User: The target is a thioesterase domain-containing protein from Croceicoccus.

Target sequence: MTWTIGAADHFVGSVLGRLFVRAESDGCARVRLEPLEHHRNVNGVYHGGAILSLIDSAIFPATMLLTGKTDLNVATIDLQTQFVAPGDLDRPLDALVTLTRETGRMTFTRGVVVQDDDVVASFTALQRKIAG

Starting nanobody, numbered sequentially: QVQLQESGGGVVGPGGSLRLACAFSGRISANSSIAWFRQTPGEERDFVAAILWKIGMMSYGDFVEGRFTITRDNAKNTVNLQMNFLKPEDTADYYCAASNDFDDGLNFDYWGQGTQVTVSS

Folding the sequences together gives this model.
Amino acid sequence: MTWTIGAADHFVGSVLGRLFVRAESDGCARVRLEPLEHHRNVNGVYHGGAILSLIDSAIFPATMLLTGKTDLNVATIDLQTQFVAPGDLDRPLDALVTLTRETGRMTFTRGVVVQDDDVVASFTALQRKIAG
Amino acid sequence: QVQLQESGGGVVGPGGSLRLACAFSGRISANSSIAWFRQTPGEERDFVAAILWKIGMMSYGDFVEGRFTITRDNAKNTVNLQMNFLKPEDTADYYCAASNDFDDGLNFDYWGQGTQVTVSS
Repeated sequence: MTWTIGAADHFVGSVLGRLFVRAESDGCARVRLEPLEHHRNVNGVYHGGAILSLIDSAIFPATMLLTGKTDLNVATIDLQTQFVAPGDLDRPLDALVTLTRETGRMTFTRGVVVQDDDVVASFTALQRKIAG
Repeated sequence: QVQLQESGGGVVGPGGSLRLACAFSGRISANSSIAWFRQTPGEERDFVAAILWKIGMMSYGDFVEGRFTITRDNAKNTVNLQMNFLKPEDTADYYCAASNDFDDGLNFDYWGQGTQVTVSS
């Protein structure tokens, strides 16, 4: 199934818009950002902050789909991103998120942001599980 | 154990609107999915919409095409389906369903008795 978020989160809804989330057959989760005009930077491409915001916002719903656990409450401790190419604002961005490992206290995630087959960014991230 | 009761069905002209409500008795798990399905006689049930109770993520069947909106009201223990721009093909019995746990495969443990929606010219 494809799920949507962005209605209950002030940051996601106002800054990114709706995000579309689905599990993929290869065991990753796809989180799609549709372009909005305010995602554009001064050079006419996706702002790096929009790409970072997509990655950070994608991790929880991706982890939920990949684990089936809707009750995880996590905080991002580390996010490292390499911006490989500019993002074209005429197309959506897709964050392809893989859960590398879940432990009792942590989740380890990694992935890429793509437009179709073109890699825009790569990332790794670490979350700590917190009491809700 | 959860009991589900639908309301809000009725007869409306093409292009009209209806608001269905699903009221729950009993406790809904934080991991529960709540969904609407519809069925015409002799057909299999079609998925209409779902919402995750705790986190509020939503999913819609392809035929909805932006015309319907699922919402939750935690204080009233209800899930609502706002149906706009209704077409004759939307005529069906509409069922509310709930799961004990999240299931991306649309498996539901509890079902309501249904409410009829009729869209007539």

All structures and changes in binding are predictions, not measurements.

What comes of giving the binder leucine in place of Asn100 and isoleucine in place of Phe102?

Expert: Predicted affinity is far lower. In CDR3, Phe102 originally rests against the target's Trp3, Leu65, Gly68 and Thr70, while Asn100 has no steady partner. The variant cannot be placed reliably, leaving the cause unclear.

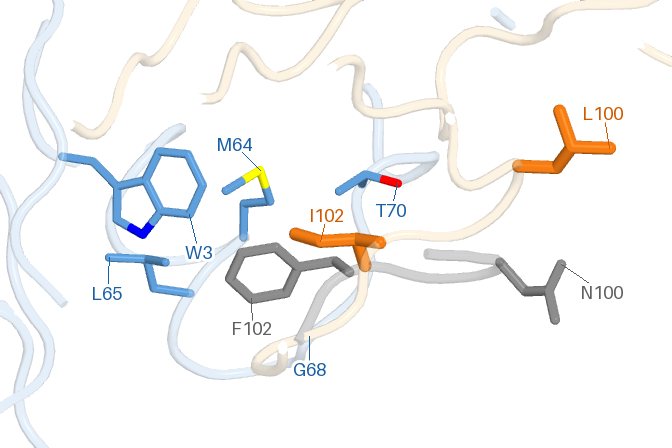
Leu100 and Ile102 (orange) replace asparagine and phenylalanine (gray) near target Trp3, Gly68 and Thr70 (blue). In every panel, a dashed line is a polar contact in that particular model; only those that persist from model to model count as bonds in the text.

User: And arginine in place of Asp101, with isoleucine in place of Phe102?

Expert: Predicted affinity is higher, making this the baseline. Ile102 gives up the target's Trp3 and Leu65 but gains Met64 and a backbone hydrogen bond with Gly68. Arg101 only grazes the target. Neither substitution can be credited alone.

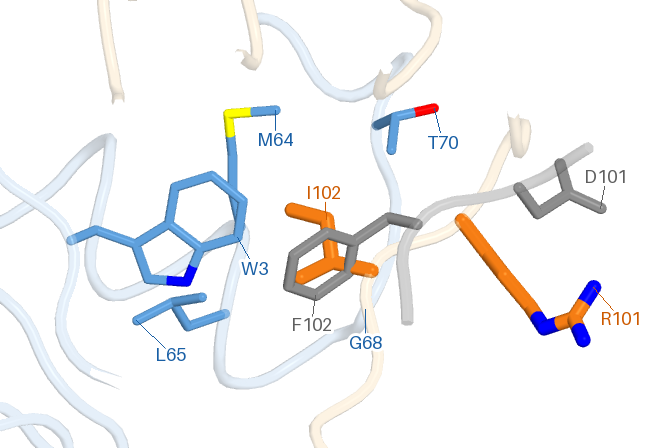
The Arg101 and Ile102 substitutions, with target Met64, Gly68 and Thr70.

User: What about isoleucine in place of Ser33 and threonine in place of Met57?

Expert: Predicted affinity is much lower, with no dependable pose. Met57, in CDR2, covers the target's Trp3, Ile5 and Pro61, a nonpolar patch that shorter, polar threonine may fill poorly.

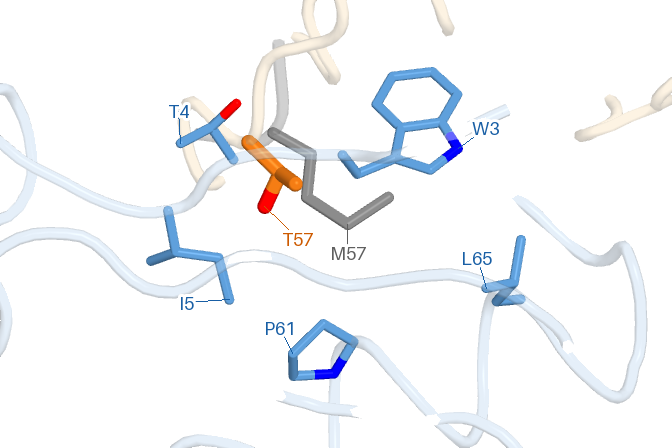
The Thr57 substitution, with target Trp3, Ile5 and Pro61.

User: Phenylalanine in place of Leu52 and arginine in place of Ile102?

Expert: This step gives far lower predicted affinity. Phe52 adds contact with the target's Trp3, but Arg102 merely brushes Thr70, losing isoleucine's packing and backbone bond. A charge may suit that site poorly.

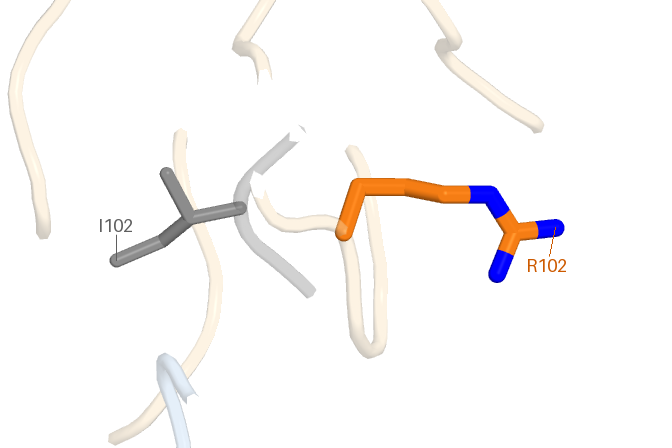
The Arg102 substitution, with the old binder overlaid on the new pose.

User: Leucine in place of Ile51 and asparagine in place of Ile102?

Expert: Predicted affinity is far lower. Position 51 hardly meets the target either way. Polar Asn102 still touches the target's Gly68 but loses the backbone bond and the contacts with Met64 and Thr70, probably the greater cost.

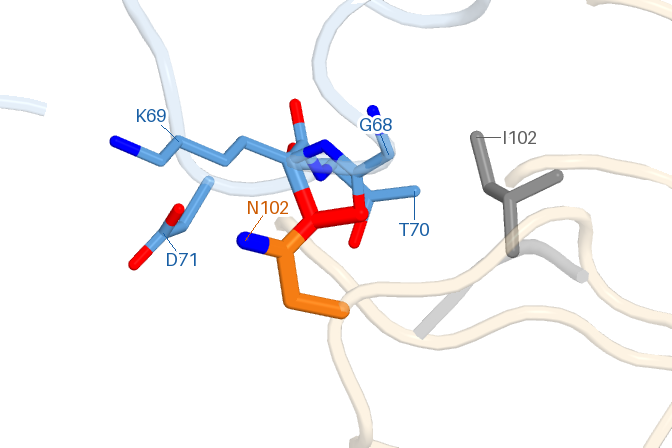
The Asn102 substitution near target Gly68 and Thr70, with the old binder overlaid.

User: How about tyrosine in place of Ala50 and isoleucine in place of Ser59?

Expert: The pair has much lower predicted affinity and no reliable placement. Both original residues sit against the target's Trp3, and Ser59 hydrogen-bonds to its Thr2 backbone. Larger groups may crowd this spot.

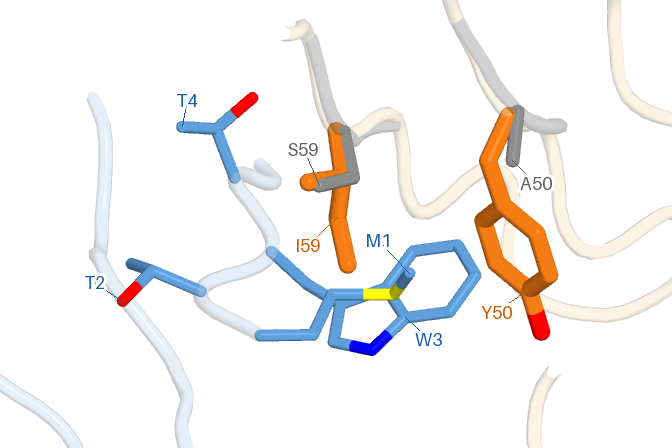
The Tyr50 and Ile59 substitutions, overlaid on the earlier pose beside target Thr2 and Trp3.

User: Glycine in place of Ser59 and tryptophan in place of Arg101?

Expert: Predicted affinity is again far lower, and the pose is uncertain. Glycine removes the hydroxyl beside the target's Thr2, while tryptophan adds bulk near its Gly68. Either could be responsible.

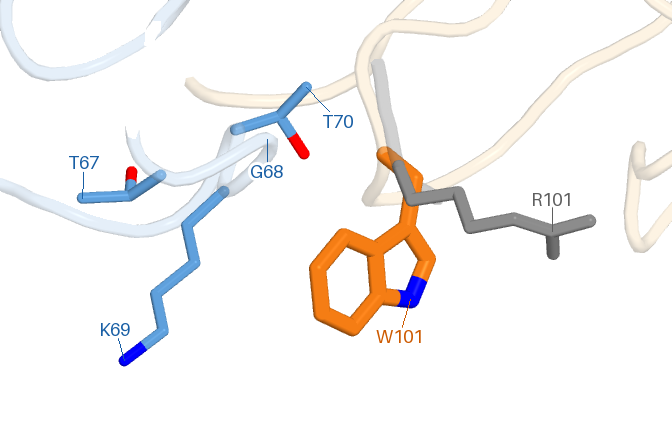
The Trp101 substitution, with target Thr67, Gly68 and Thr70.

User: Serine in place of Arg101 and asparagine in place of Asp104?

Expert: Predicted affinity is lower. Both positions keep their faint contacts, which explains little, although the binder's Leu52 shifts from the target's Met64 and Thr70 to Trp3.

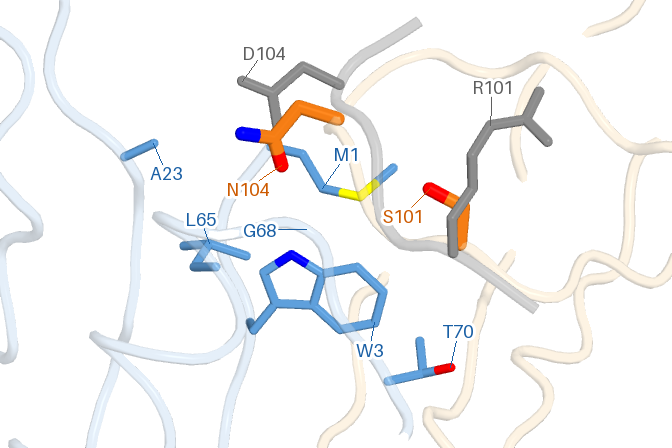
The Ser101 and Asn104 substitutions, with target Ala23, Gly68 and Thr70.

User: What does tyrosine in place of Asn31 do?

Expert: It lowers predicted affinity. Asn31, in CDR1, touches the target's Asp71 and bonds through its own backbone to Thr70. Tyrosine keeps neither contact, suggesting that the ring displaces the loop.

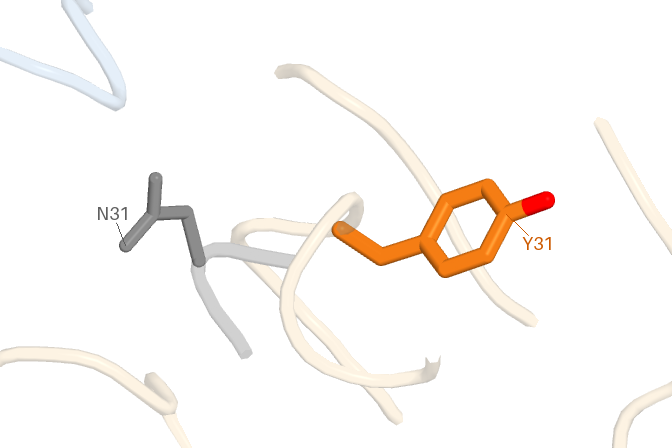
The Tyr31 substitution, with the old binder overlaid on the new pose.

User: Phenylalanine in place of Ala50?

Expert: Predicted affinity is far lower, and no trustworthy pose emerges. Alanine's methyl lies against the target's Trp3, apparently leaving no room for a ring, which also fits the earlier tyrosine result here.

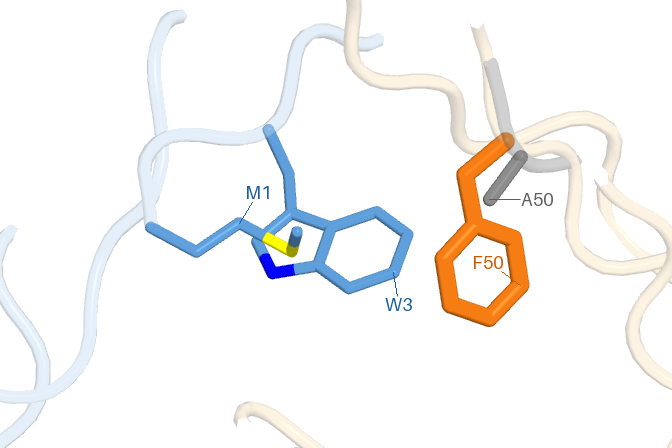
The Phe50 substitution, with target Met1 and Trp3.

User: Threonine in place of Arg101 and tyrosine in place of Leu106?

Expert: The result is lower predicted affinity. Thr101 skims the target as arginine does, but Tyr106 loses leucine's nonpolar contact with the target's Met1, a plausible cause.

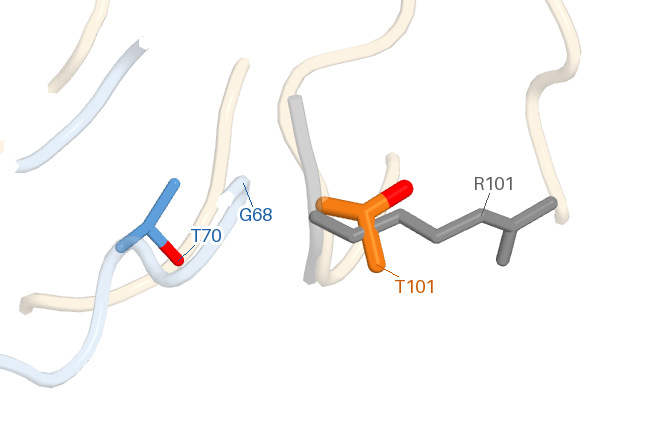
The Thr101 substitution, with target Gly68 and Thr70.

User: Glycine in place of Leu52 and tyrosine in place of Ser59?

Expert: Predicted affinity is much lower, with the arrangement unresolved. Glycine removes the side chain touching the target's Met64 and Thr70, and tyrosine may be too large beside its Thr2 and Trp3.

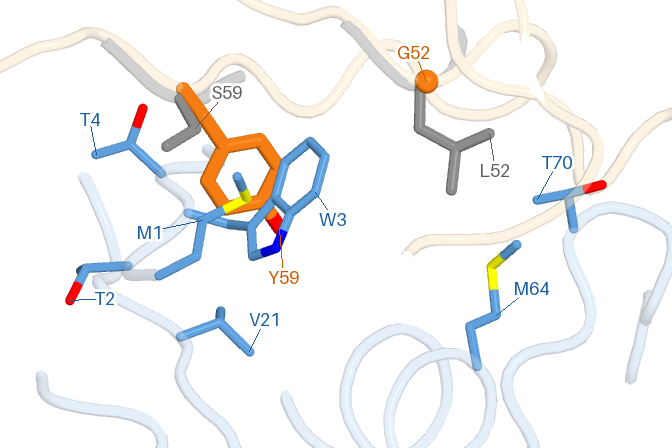
The Gly52 and Tyr59 substitutions, overlaid on the earlier pose near target Thr2, Trp3 and Met64.

User: Tyrosine in place of Ile102 and valine in place of Leu106?

Expert: Together they give far lower predicted affinity. Tyr102 hydrogen-bonds to the target's Trp3 but forfeits the backbone bond with Gly68, and shorter Val106 no longer reaches Met1. The losses seem to outweigh the gain.

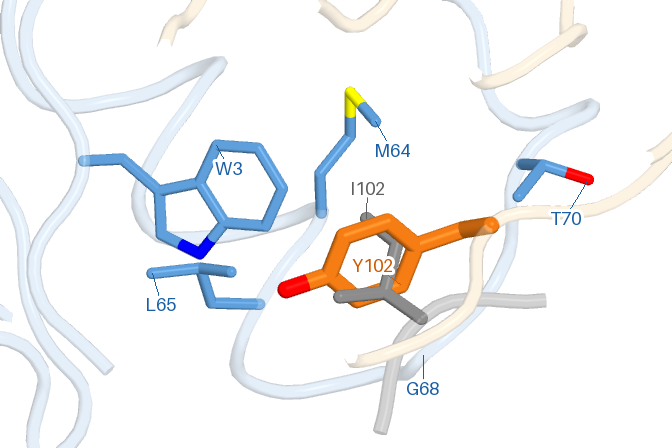
The Tyr102 substitution, with target Trp3, Leu65 and Thr70.

User: Threonine in place of both Asn31 and Met58?

Expert: Predicted affinity is lower. Thr31 touches the target's Thr70 and Asp71 but lacks the hydrogen bond to Thr70, while Thr58 retains backbone pairing with Thr4. The binder's Leu52 also leaves the target's Met64 and Thr70, which may contribute.

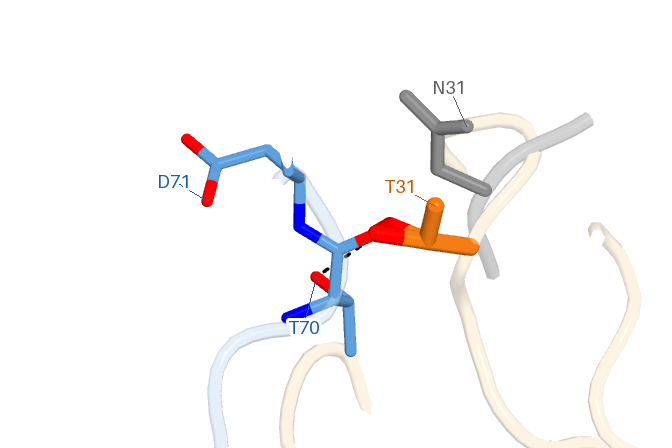
The Thr31 substitution, with target Thr70 and Asp71.

User: Leucine in place of Ser59 and phenylalanine in place of Ile102?

Expert: This step leaves predicted affinity far lower. Both new side chains meet the target's Trp3, but the hydrogen bonds to its Thr2 and Gly68 disappear. Nonpolar contact apparently does not compensate.

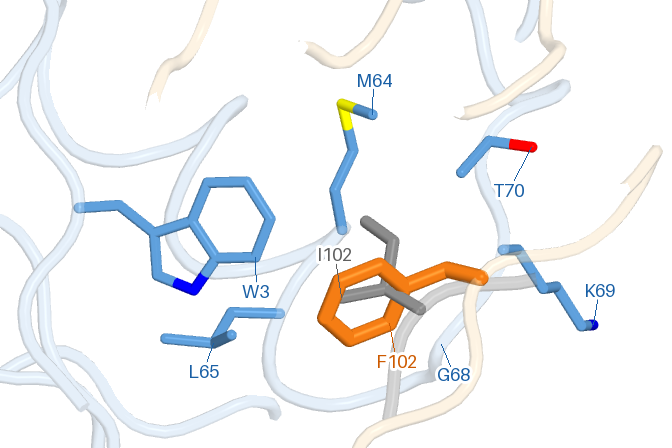
The Phe102 substitution, with target Trp3, Leu65 and Gly68.

User: Valine in place of Ser33 and isoleucine in place of Met58?

Expert: Predicted affinity is higher, and both join the baseline. Val33 lightly touches the target's Thr70 as well as Trp3, Ile58 preserves the backbone bonding to Thr4, and the binder's Ile102 trades Met64 for Trp3. These beta-branched residues may steady their strands, though the contacts offer no clear explanation.

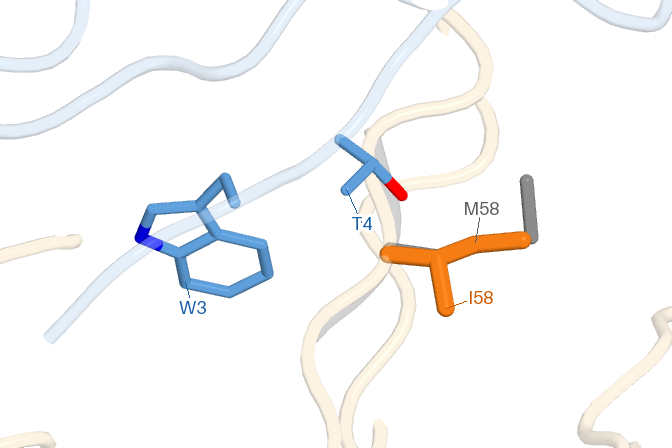
The Ile58 substitution, with target Trp3 and Thr4.

User: Valine in place of Leu52?

Expert: Predicted affinity is higher, so valine is kept. It holds the target's Met64 and exchanges Thr70 for Trp3. Meanwhile, the binder's Ser29 gains contacts with the target's Thr70 and Asp71 as Asn31 loses some. A smaller nonpolar group may let the loops settle better.

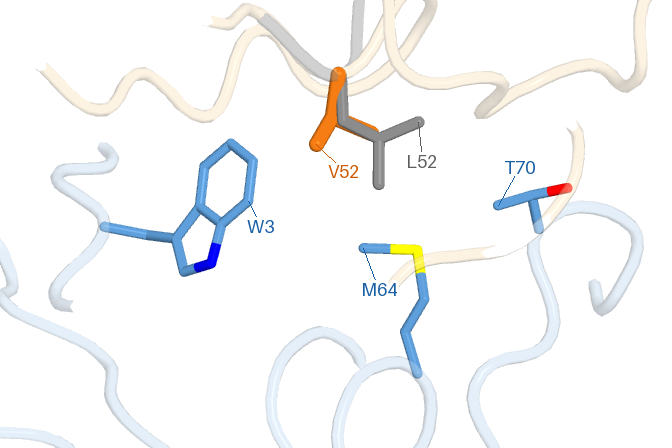
The Val52 substitution, with target Trp3, Met64 and Thr70.

User: Which design is best overall?

Expert: The baseline carrying Val33, Val52, Ile58, Arg101 and Ile102, with a confidently modelled interface and far higher predicted affinity than the start: QVQLQESGGGVVGPGGSLRLACAFSGRISANSVIAWFRQTPGEERDFVAAIVWKIGMISYGDFVEGRFTITRDNAKNTVNLQMNFLKPEDTADYYCAASNRIDDGLNFDYWGQGTQVTVSS

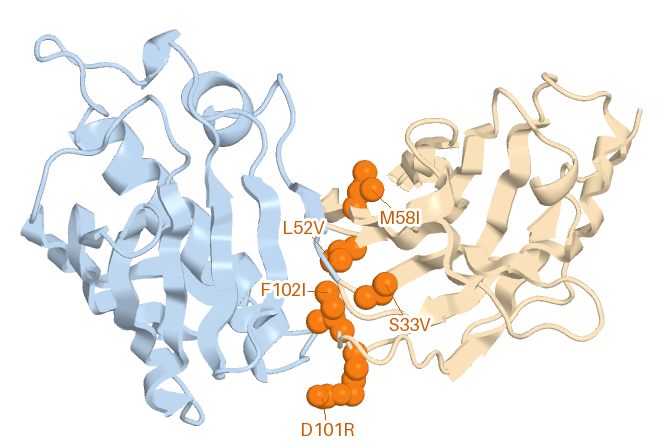
The final complex, with the target pale blue, the binder pale orange and changed side chains as orange spheres.

User: What does this target want from a binder?

Expert: The predictions favor compact nonpolar side chains around the target's Trp3 and Met64, supplied by the binder's Ala50, Val52 and Ile102. Around these, binder Ile55 covers target Phe60, binder Met57 covers target Ile5, and binder Phe47 and Leu106 meet target Met1.

They also favor keeping the surrounding hydrogen bonds: a small, polar Ser59 to the target's Thr2, the backbones of Ile58 and Ile102 to its Thr4 and Gly68, and Ser29, Asn31 and Asn100 to its Thr70.

They disfavor an aromatic ring at binder position 50 or 31. Replacing Ser59, Met57 or Leu106, or putting a polar, charged or aromatic residue at 102, also accompanies lower predicted affinity, though that evidence comes only from paired substitutions.